Recognizing a mixed loop surface on an archaeal small heat shock protein

A surface made mostly of loops asks a binder to cover exposed nonpolar groups while satisfying the charges and backbone amides beside them. The site considered here, on a putative small heat shock protein from Archaea, set a tyrosine among acidic residues, near a patch of cysteines, prolines and glutamines. All structures and outcomes below were computed, and none came from an assay.

Target sequence: MADVLRLSPAICAYPDDAYENLKIEVVLPGVEKKDISFKVVEDGFYIRATKEGVEYADSYAVCCPISPEKATATYSNGVLKVTVPYQQPFEKAVDVKID

Starting nanobody sequence: QVQLVESGGGLVQAGGSLRLSCAASGSTDGIVVAGWYRQAPGKQRELVATIRSSGRTAYADSVKGRFTISRDNAKNTVYLQMNSLKPEDTAVYYCRHVKLLRGWLVYYWGQGTQVTVSS

The predicted pose of the binder on its target:
Amino acid sequence: MADVLRLSPAICAYPDDAYENLKIEVVLPGVEKKDISFKVVEDGFYIRATKEGVEYADSYAVCCPISPEKATATYSNGVLKVTVPYQQPFEKAVDVKID
Amino acid sequence: QVQLVESGGGLVQAGGSLRLSCAASGSTDGIVVAGWYRQAPGKQRELVATIRSSGRTAYADSVKGRFTISRDNAKNTVYLQMNSLKPEDTAVYYCRHVKLLRGWLVYYWGQGTQVTVSS
């Protein structure tokens, strides 16, 4: 197996000014867009990215439920920028039928 | 529950000033940010200013230097001082608070107060 340097990338995750969206920035110097895997779940996110001889990987838990299906992302100058809206209470609530 | 009541709106000539108030009542523990939004007829509601529990403020570019958001914690009241008003500031202004409650960000809105700026 070839030697690969495994690093945790620099990550900032913070709410926007109005607490409507989680803002995520991941610094991935020298990584091409096609080599980035970024996954979001309701309580966190996962990053894996590779370049010659290097694997960036980390996971991050978030304070408040987010909406993975509404996430958007851009990648420029070695920085991945992701925006994910927070869930509002009862957004996915279901009335339970009572028999 | 948090109840928000805005006041201070009205009719003012261009170049004038108004101060909006947003009085909060009920269970106000855990408010992480308060803000003002506005909605002009036929337009989408837009963020105007925010103030975090830390005191950090932020403003929309269109109001920077003219509007100041502030808070009086003893009165549970958030203010928007609006100076150098322009006709394009005409809108219904809404107060919003965000409360962190048991791991959720819960949004509370006021009823809105009309601001009309005549030229």
């Amino acid at each position: 197996m070839a030697d690969v340097l495994r690093l945790s990338p620099a990550i900032c995750a913070y709410p926007d000014d109005a607490y409507e969206n989680l803002k995520i920035e991941v610094v991935l110097p020298g990584v091409e867009k096609k080599d980035i895997s970024f996954k979001v779940v309701e309580d966190g996110f996962y990053i894996r990215a590779t370049k010659e001889g290097v694997e960036y990987a980390d996971s991050y838990a978030v304070c408040c439920p987010i909406s993975p299906e509404k996430a958007t992302a851009t990648y420029s100058n070695g920085v991945l920028k992701v925006t994910v809206p927070y869930q509002q209470p009862f957004e996915k609530a279901v009335d339970v039928k009572i028999d | 529950q948090v109840q928000l009541v805005e006041s201070g709106g009205g009719l003012v000539q261009a170049g004038g000033s108004l101060r909006l108030s947003c009085a909060a009542s009920g269970s106000t523990d855990g408010i992480v940010v308060a803000g003002w939004y506005r909605q002009a007829p036929g337009k989408q509601r837009e963020l105007v200013a925010t103030i975090r529990s830390s005191g950090r403020t932020a403003y929309a570019d269109s109001v920077k230097g003219r509007f100041t958001i502030s808070r009086d914690n003893a009165k549970n009241t958030v203010y928007l001082q609006m100076n150098s008003l322009k006709p394009e500031d005409t809108a219904v202004y809404y107060c919003r608070h965000v409360k962190l409650l048991r791991g959720w960000l819960v949004y509370y809105w006021g009823q809105g107060t009309q601001v009309t700026v005549s030229s």

Numbering ran sequentially along each chain, without an antibody scheme. Initially, binder V32, V33, R52, V98 and L105 surrounded target Y19, while binder W104 lay against target P65 and Q87 to P89. Each design was compared with the parent sequence, the best found up to that point.

The design with A58T, R96V and L105Y was predicted to bind far worse. No reliable pose emerged. Valine could not reproduce R96's salt bridge to target E20 or hydrogen bond to the target A18 backbone, and tyrosine may have crowded L105's place among target Y19, C64 and Y86.

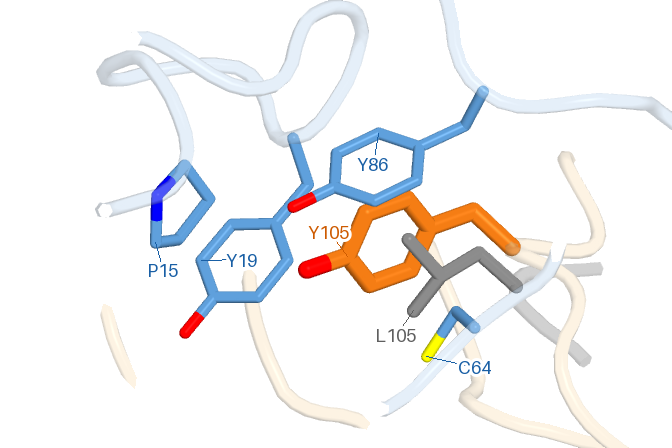
L105Y, overlaid on the parent pose, near target P15, Y19, C64 and Y86, with the old side chain gray, the new orange and target residues blue. Each close-up shows one of several predicted models, with close polar atoms joined by dashes; the text counts only contacts that most of the models share.

For V33I with Y107G, the computed verdict was greatly reduced binding. The complex could not be placed with confidence. Isoleucine added bulk beside target Y19, while glycine removed a side chain that had bonded to that residue's backbone and rested on target Q88.

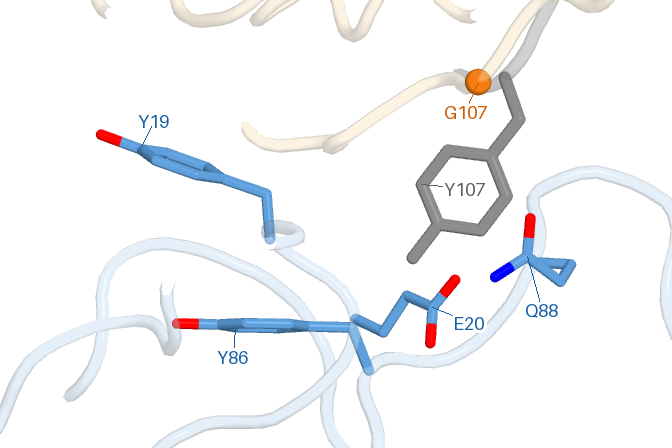
Y107G near target Y19, E20, Y86 and Q88.

V33F, R96K and G103T made a clear loser in the predictions. Again the pose was uncertain. Phenylalanine may have been too large beside target Y19, and lysine, though positive, lacked arginine's forked hydrogen-bonding group for bridging target A18 and E20.

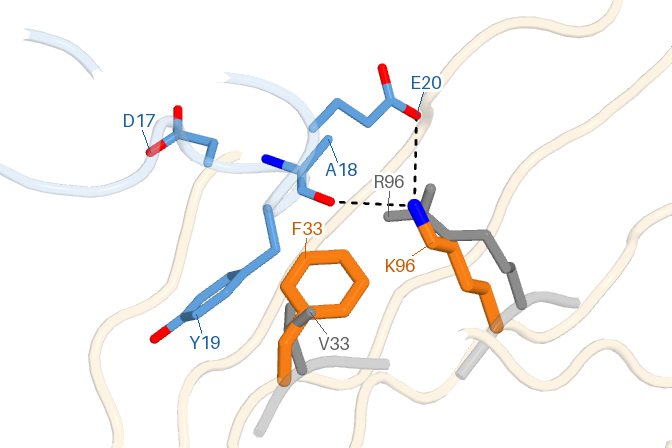
V33F and R96K near target D17, A18, Y19 and E20.

T50I, W104Y and L105R gave a binder modelled as severely impaired. No dependable pose was found. The replacements enlarged a contact with target A18, shrank the ring covering target P65 and P89, and put a charge where leucine had met target Y19, C64 and Y86.

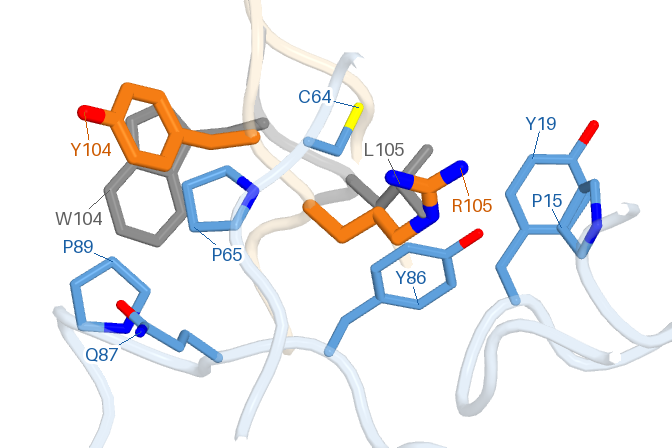
L105R and W104Y near target P15, Y19, C64, P65, Y86, Q87 and P89.

The V33R and L105G design was expected to bind much less well. It too lacked a trustworthy pose. Both parent residues had touched target Y19, so exchanging one for a long cation and stripping the other probably disrupted that ring's nonpolar surroundings.

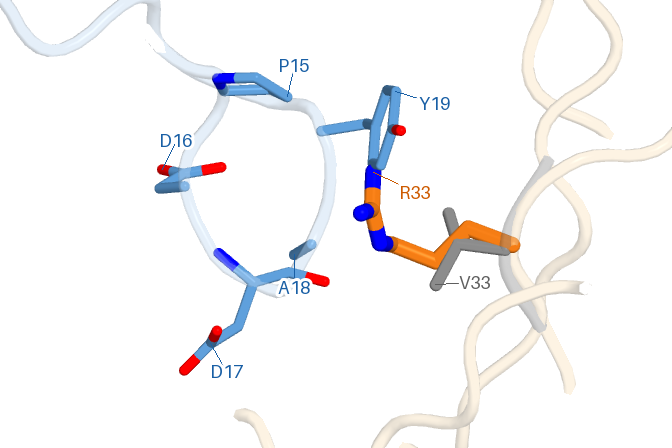
V33R, overlaid on the parent pose, near target P15, D16, D17, A18 and Y19.

For G30N with L100Y, the predicted verdict was improved binding. Binder position 30 made no steady contact before or after, while Y100 packed against target C64, which leucine had only grazed. The ring may have helped, but its effect was not isolated. Both replacements entered the parent sequence.

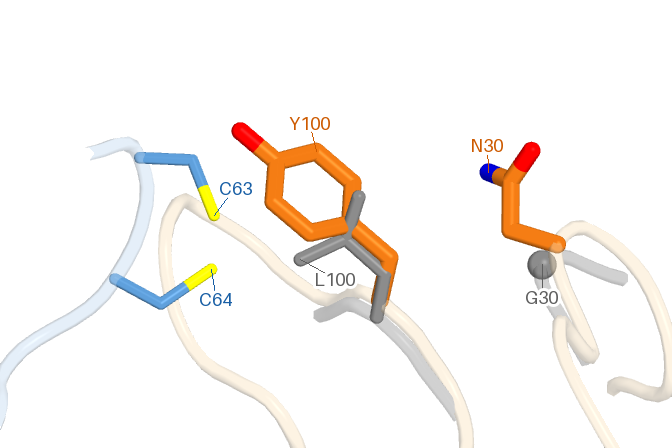
L100Y and G30N, with target C63 and C64.

T28I, A58N and Y107N made a computed winner. In CDR2, N58 added a hydrogen bond to target D17, an amide being a natural donor to a carboxylate. Binder N107 kept its packing and backbone bond with target Q88 but gave up tyrosine's contacts with target Y19 and E20. Binder R96 traded its E20 salt bridge for a bond to the Y19 backbone, and framework Y37 packed against E20. Position 28 remained without steady contact. All three replacements were carried forward, with the credit unassigned.

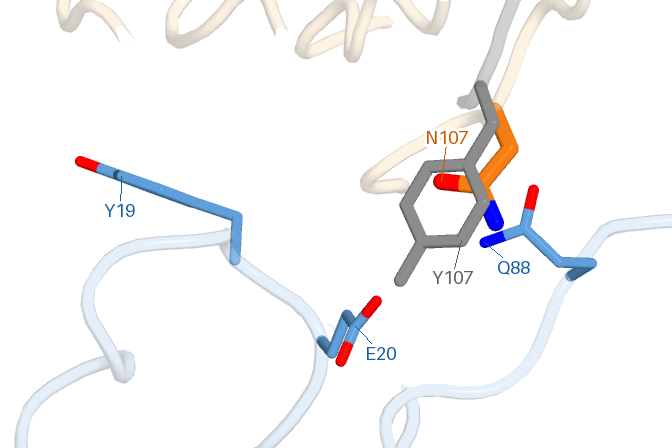
Y107N near target Y19, E20 and Q88.

G103F with L105V gave a binder predicted to be greatly impaired. Binder F103 only brushed target C63 to P65, as glycine had, and the shorter V105 no longer reached target Y19. Neighboring W104 and V106 lost target Q88 and P89, suggesting a shift in CDR3 that new contacts with target F90 did not repay.

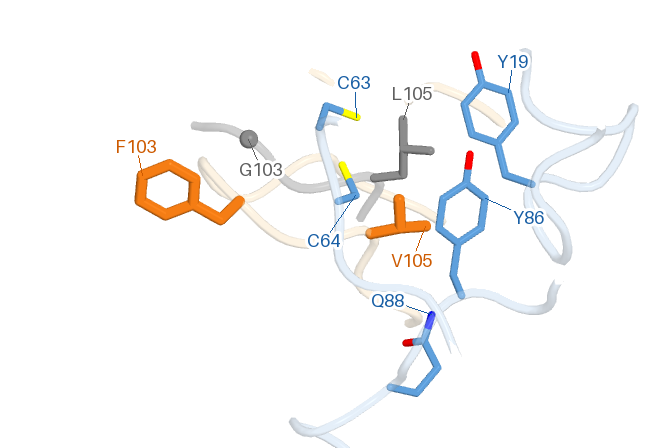
L105V and G103F near target Y19, C63, C64, Y86 and Q88.

The R96Y, G103H and N107S design was predicted to bind worse. Binder Y96 bonded to target A18 and E20, H103 met target P65, and S107 added a bond to target Q88. However, position 96 lost the target Y19 backbone, R52 lost the target D16 backbone, and W104 left Q88. These losses may have outweighed the gains, which included a salt bridge from binder R45 to E20.

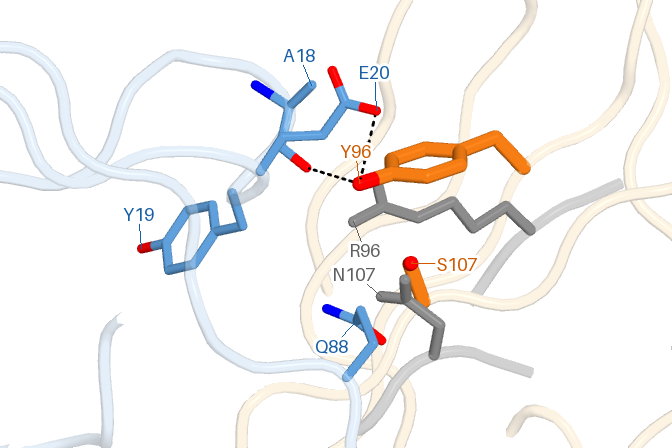
R96Y and N107S near target A18, Y19, E20 and Q88.

For L105K with V106T, the modelled verdict was sharply reduced binding. No convincing pose remained. Lysine brought charge to the site beside target Y19, C64 and Y86, and threonine brought a hydroxyl to target P89. Both nonpolar contacts plausibly suffered.

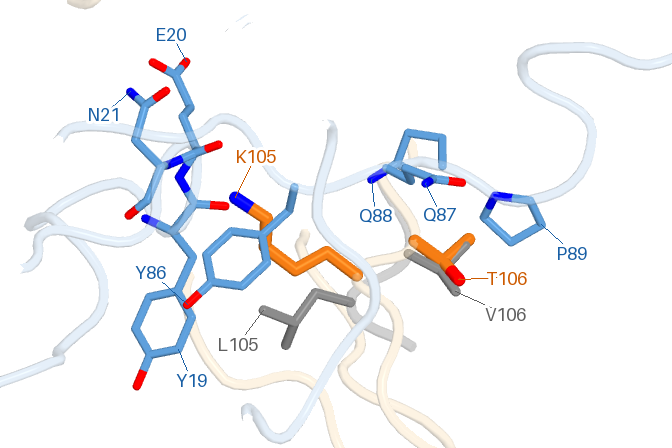
L105K and V106T, overlaid on the parent pose, near target Y19, E20, N21, Y86, Q87, Q88 and P89.

T50S with G103L was a computed loser by a wide margin. Lacking threonine's methyl group, binder S50 lost its packing on target A18, and L103 gained no firm contact. Although binder V33 reached A18 and R52 bonded to the target D17 backbone, N58 lost its D17 bond, V98 left target Y19, and W104 left target Q88.

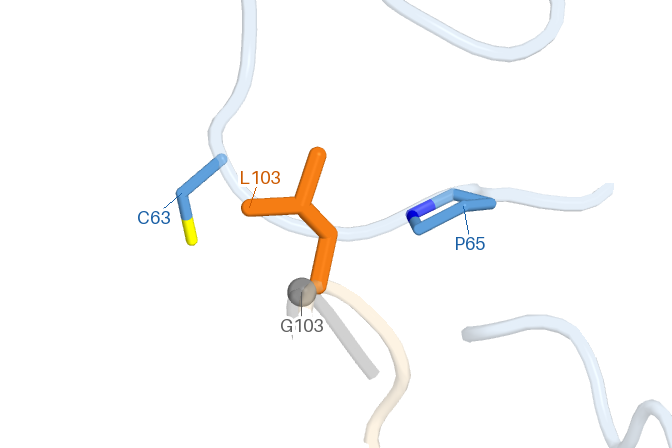
G103L near target C63 and P65.

Y100M with L105V gave a binder modelled as heavily impaired. Binder M100 preserved contact with target C64, but V105 again fell short of target Y19, and W104 lost target Q87 and Q88. The recurrence suggested that leucine's extra length mattered.

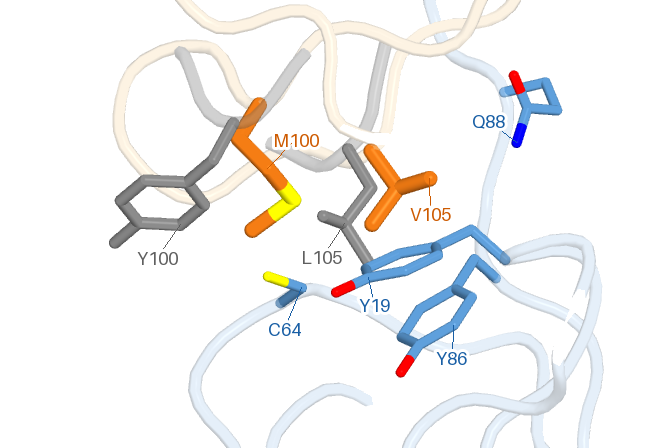
L105V and Y100M near target Y19, C64, Y86 and Q88.

The R56K and Y100G design was expected to bind far worse. Its pose was unresolved. Binder R56, initially salt-bridged to target D17, by then only grazed it, while glycine removed the contact with target C64 and may have loosened CDR3. These modest contacts did not explain so large a loss.

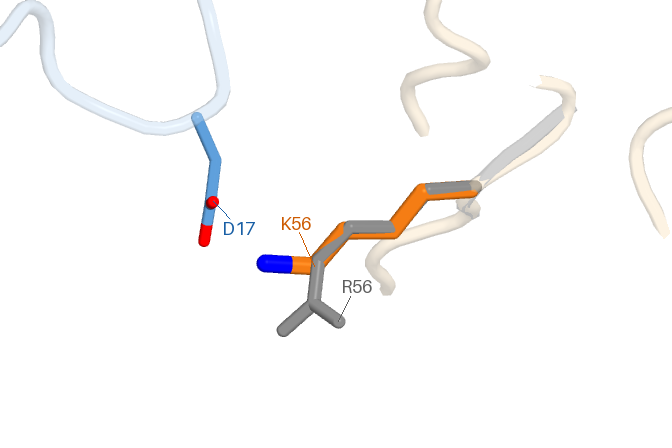
R56K, overlaid on the parent pose, near target D17.

For V32L with N107Y, the predicted verdict was much weaker binding. Binder L32 still met target Y19. The restored Y107 took back the Y19 backbone from R96, which regained its salt bridge to target E20. Meanwhile position 107 lost its backbone bond to target Q88, W104 left Q88, and V106 moved from target P89 to F90. Either larger side chain could have displaced CDR3.

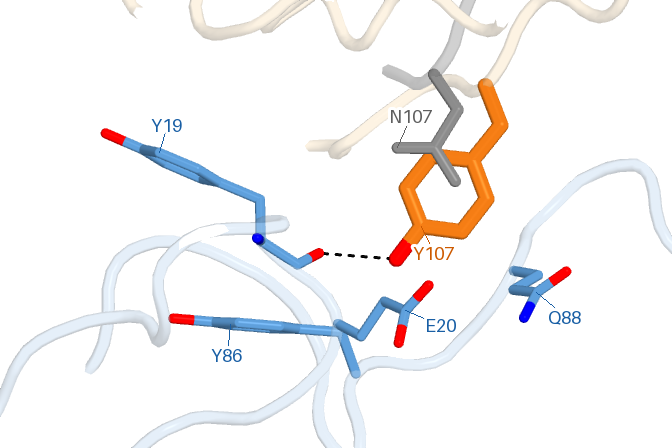
N107Y near target Y19, E20, Y86 and Q88.

W104F with L105F was a loser in the predictions. Binder F105 kept leucine's contacts and added target C63, but F104 covered only target P65 and P89, leaving Q87 and Q88. Tryptophan's broader ring system probably spanned this patch better.

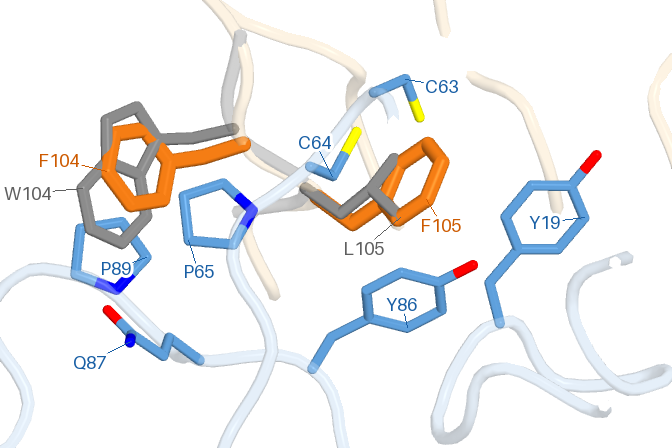
L105F and W104F near target Y19, C63, C64, P65, Y86, Q87 and P89.

Y100L with L101D gave a binder predicted to be improved. The restored L100 only grazed target C64, and position 101 made no steady contact as either residue, so contacts did not explain the gain. Aspartate may have suited an exposed loop position, and tyrosine at 100 was evidently dispensable. Both replacements were kept.

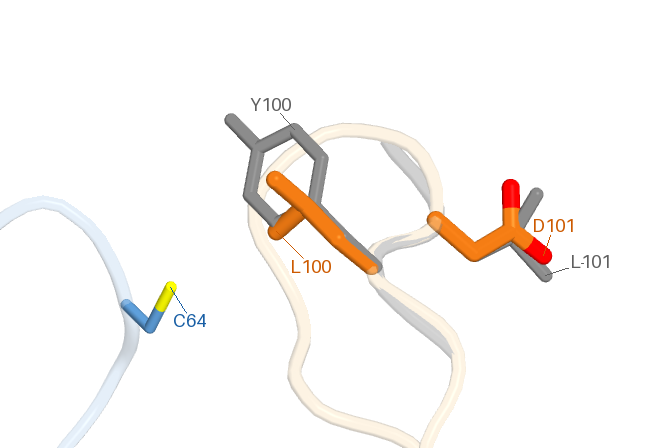
Y100L and L101D, with target C64.

This design was the best overall, with a confidently modelled interface and predicted binding far better than the start. It carried T28I, G30N, A58N, L101D and Y107N.

Final nanobody sequence: QVQLVESGGGLVQAGGSLRLSCAASGSIDNIVVAGWYRQAPGKQRELVATIRSSGRTNYADSVKGRFTISRDNAKNTVYLQMNSLKPEDTAVYYCRHVKLDRGWLVNYWGQGTQVTVSS

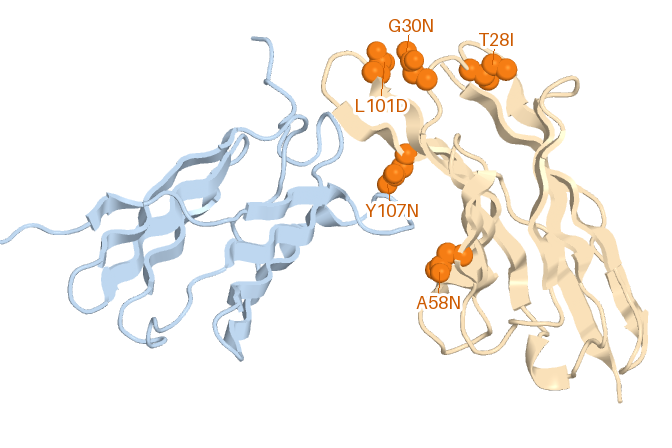
The whole final complex, with the target pale blue, the binder pale orange and side chains differing from the start as orange spheres.

The predictions favored a snug enclosure of target Y19 by binder V32, V33, R52, V98 and L105, with leucine also reaching target C64 and Y86. They favored a broad aromatic at binder 104 and valine at 106 over the target's prolines and glutamines; every weaker design with a reliable pose lost the contact between position 104 and target Q88. Along the acidic loop, the preferred binder used R52 and R96 to bond to target backbone, N58 to bond to target D17, Y37 to meet target E20, and L47 and T50 to cover target A18. A compact asparagine at binder 107 sat against Q88.

Because replacements always came in groups, the cautions remained inferences. The predictions disfavored extra bulk at binder 32 and 33, charge or shortening at 105, a smaller ring at 104, and replacing R96 or G103. Retaining the packing around target Y19 and Q88 appeared to matter more than adding a salt bridge.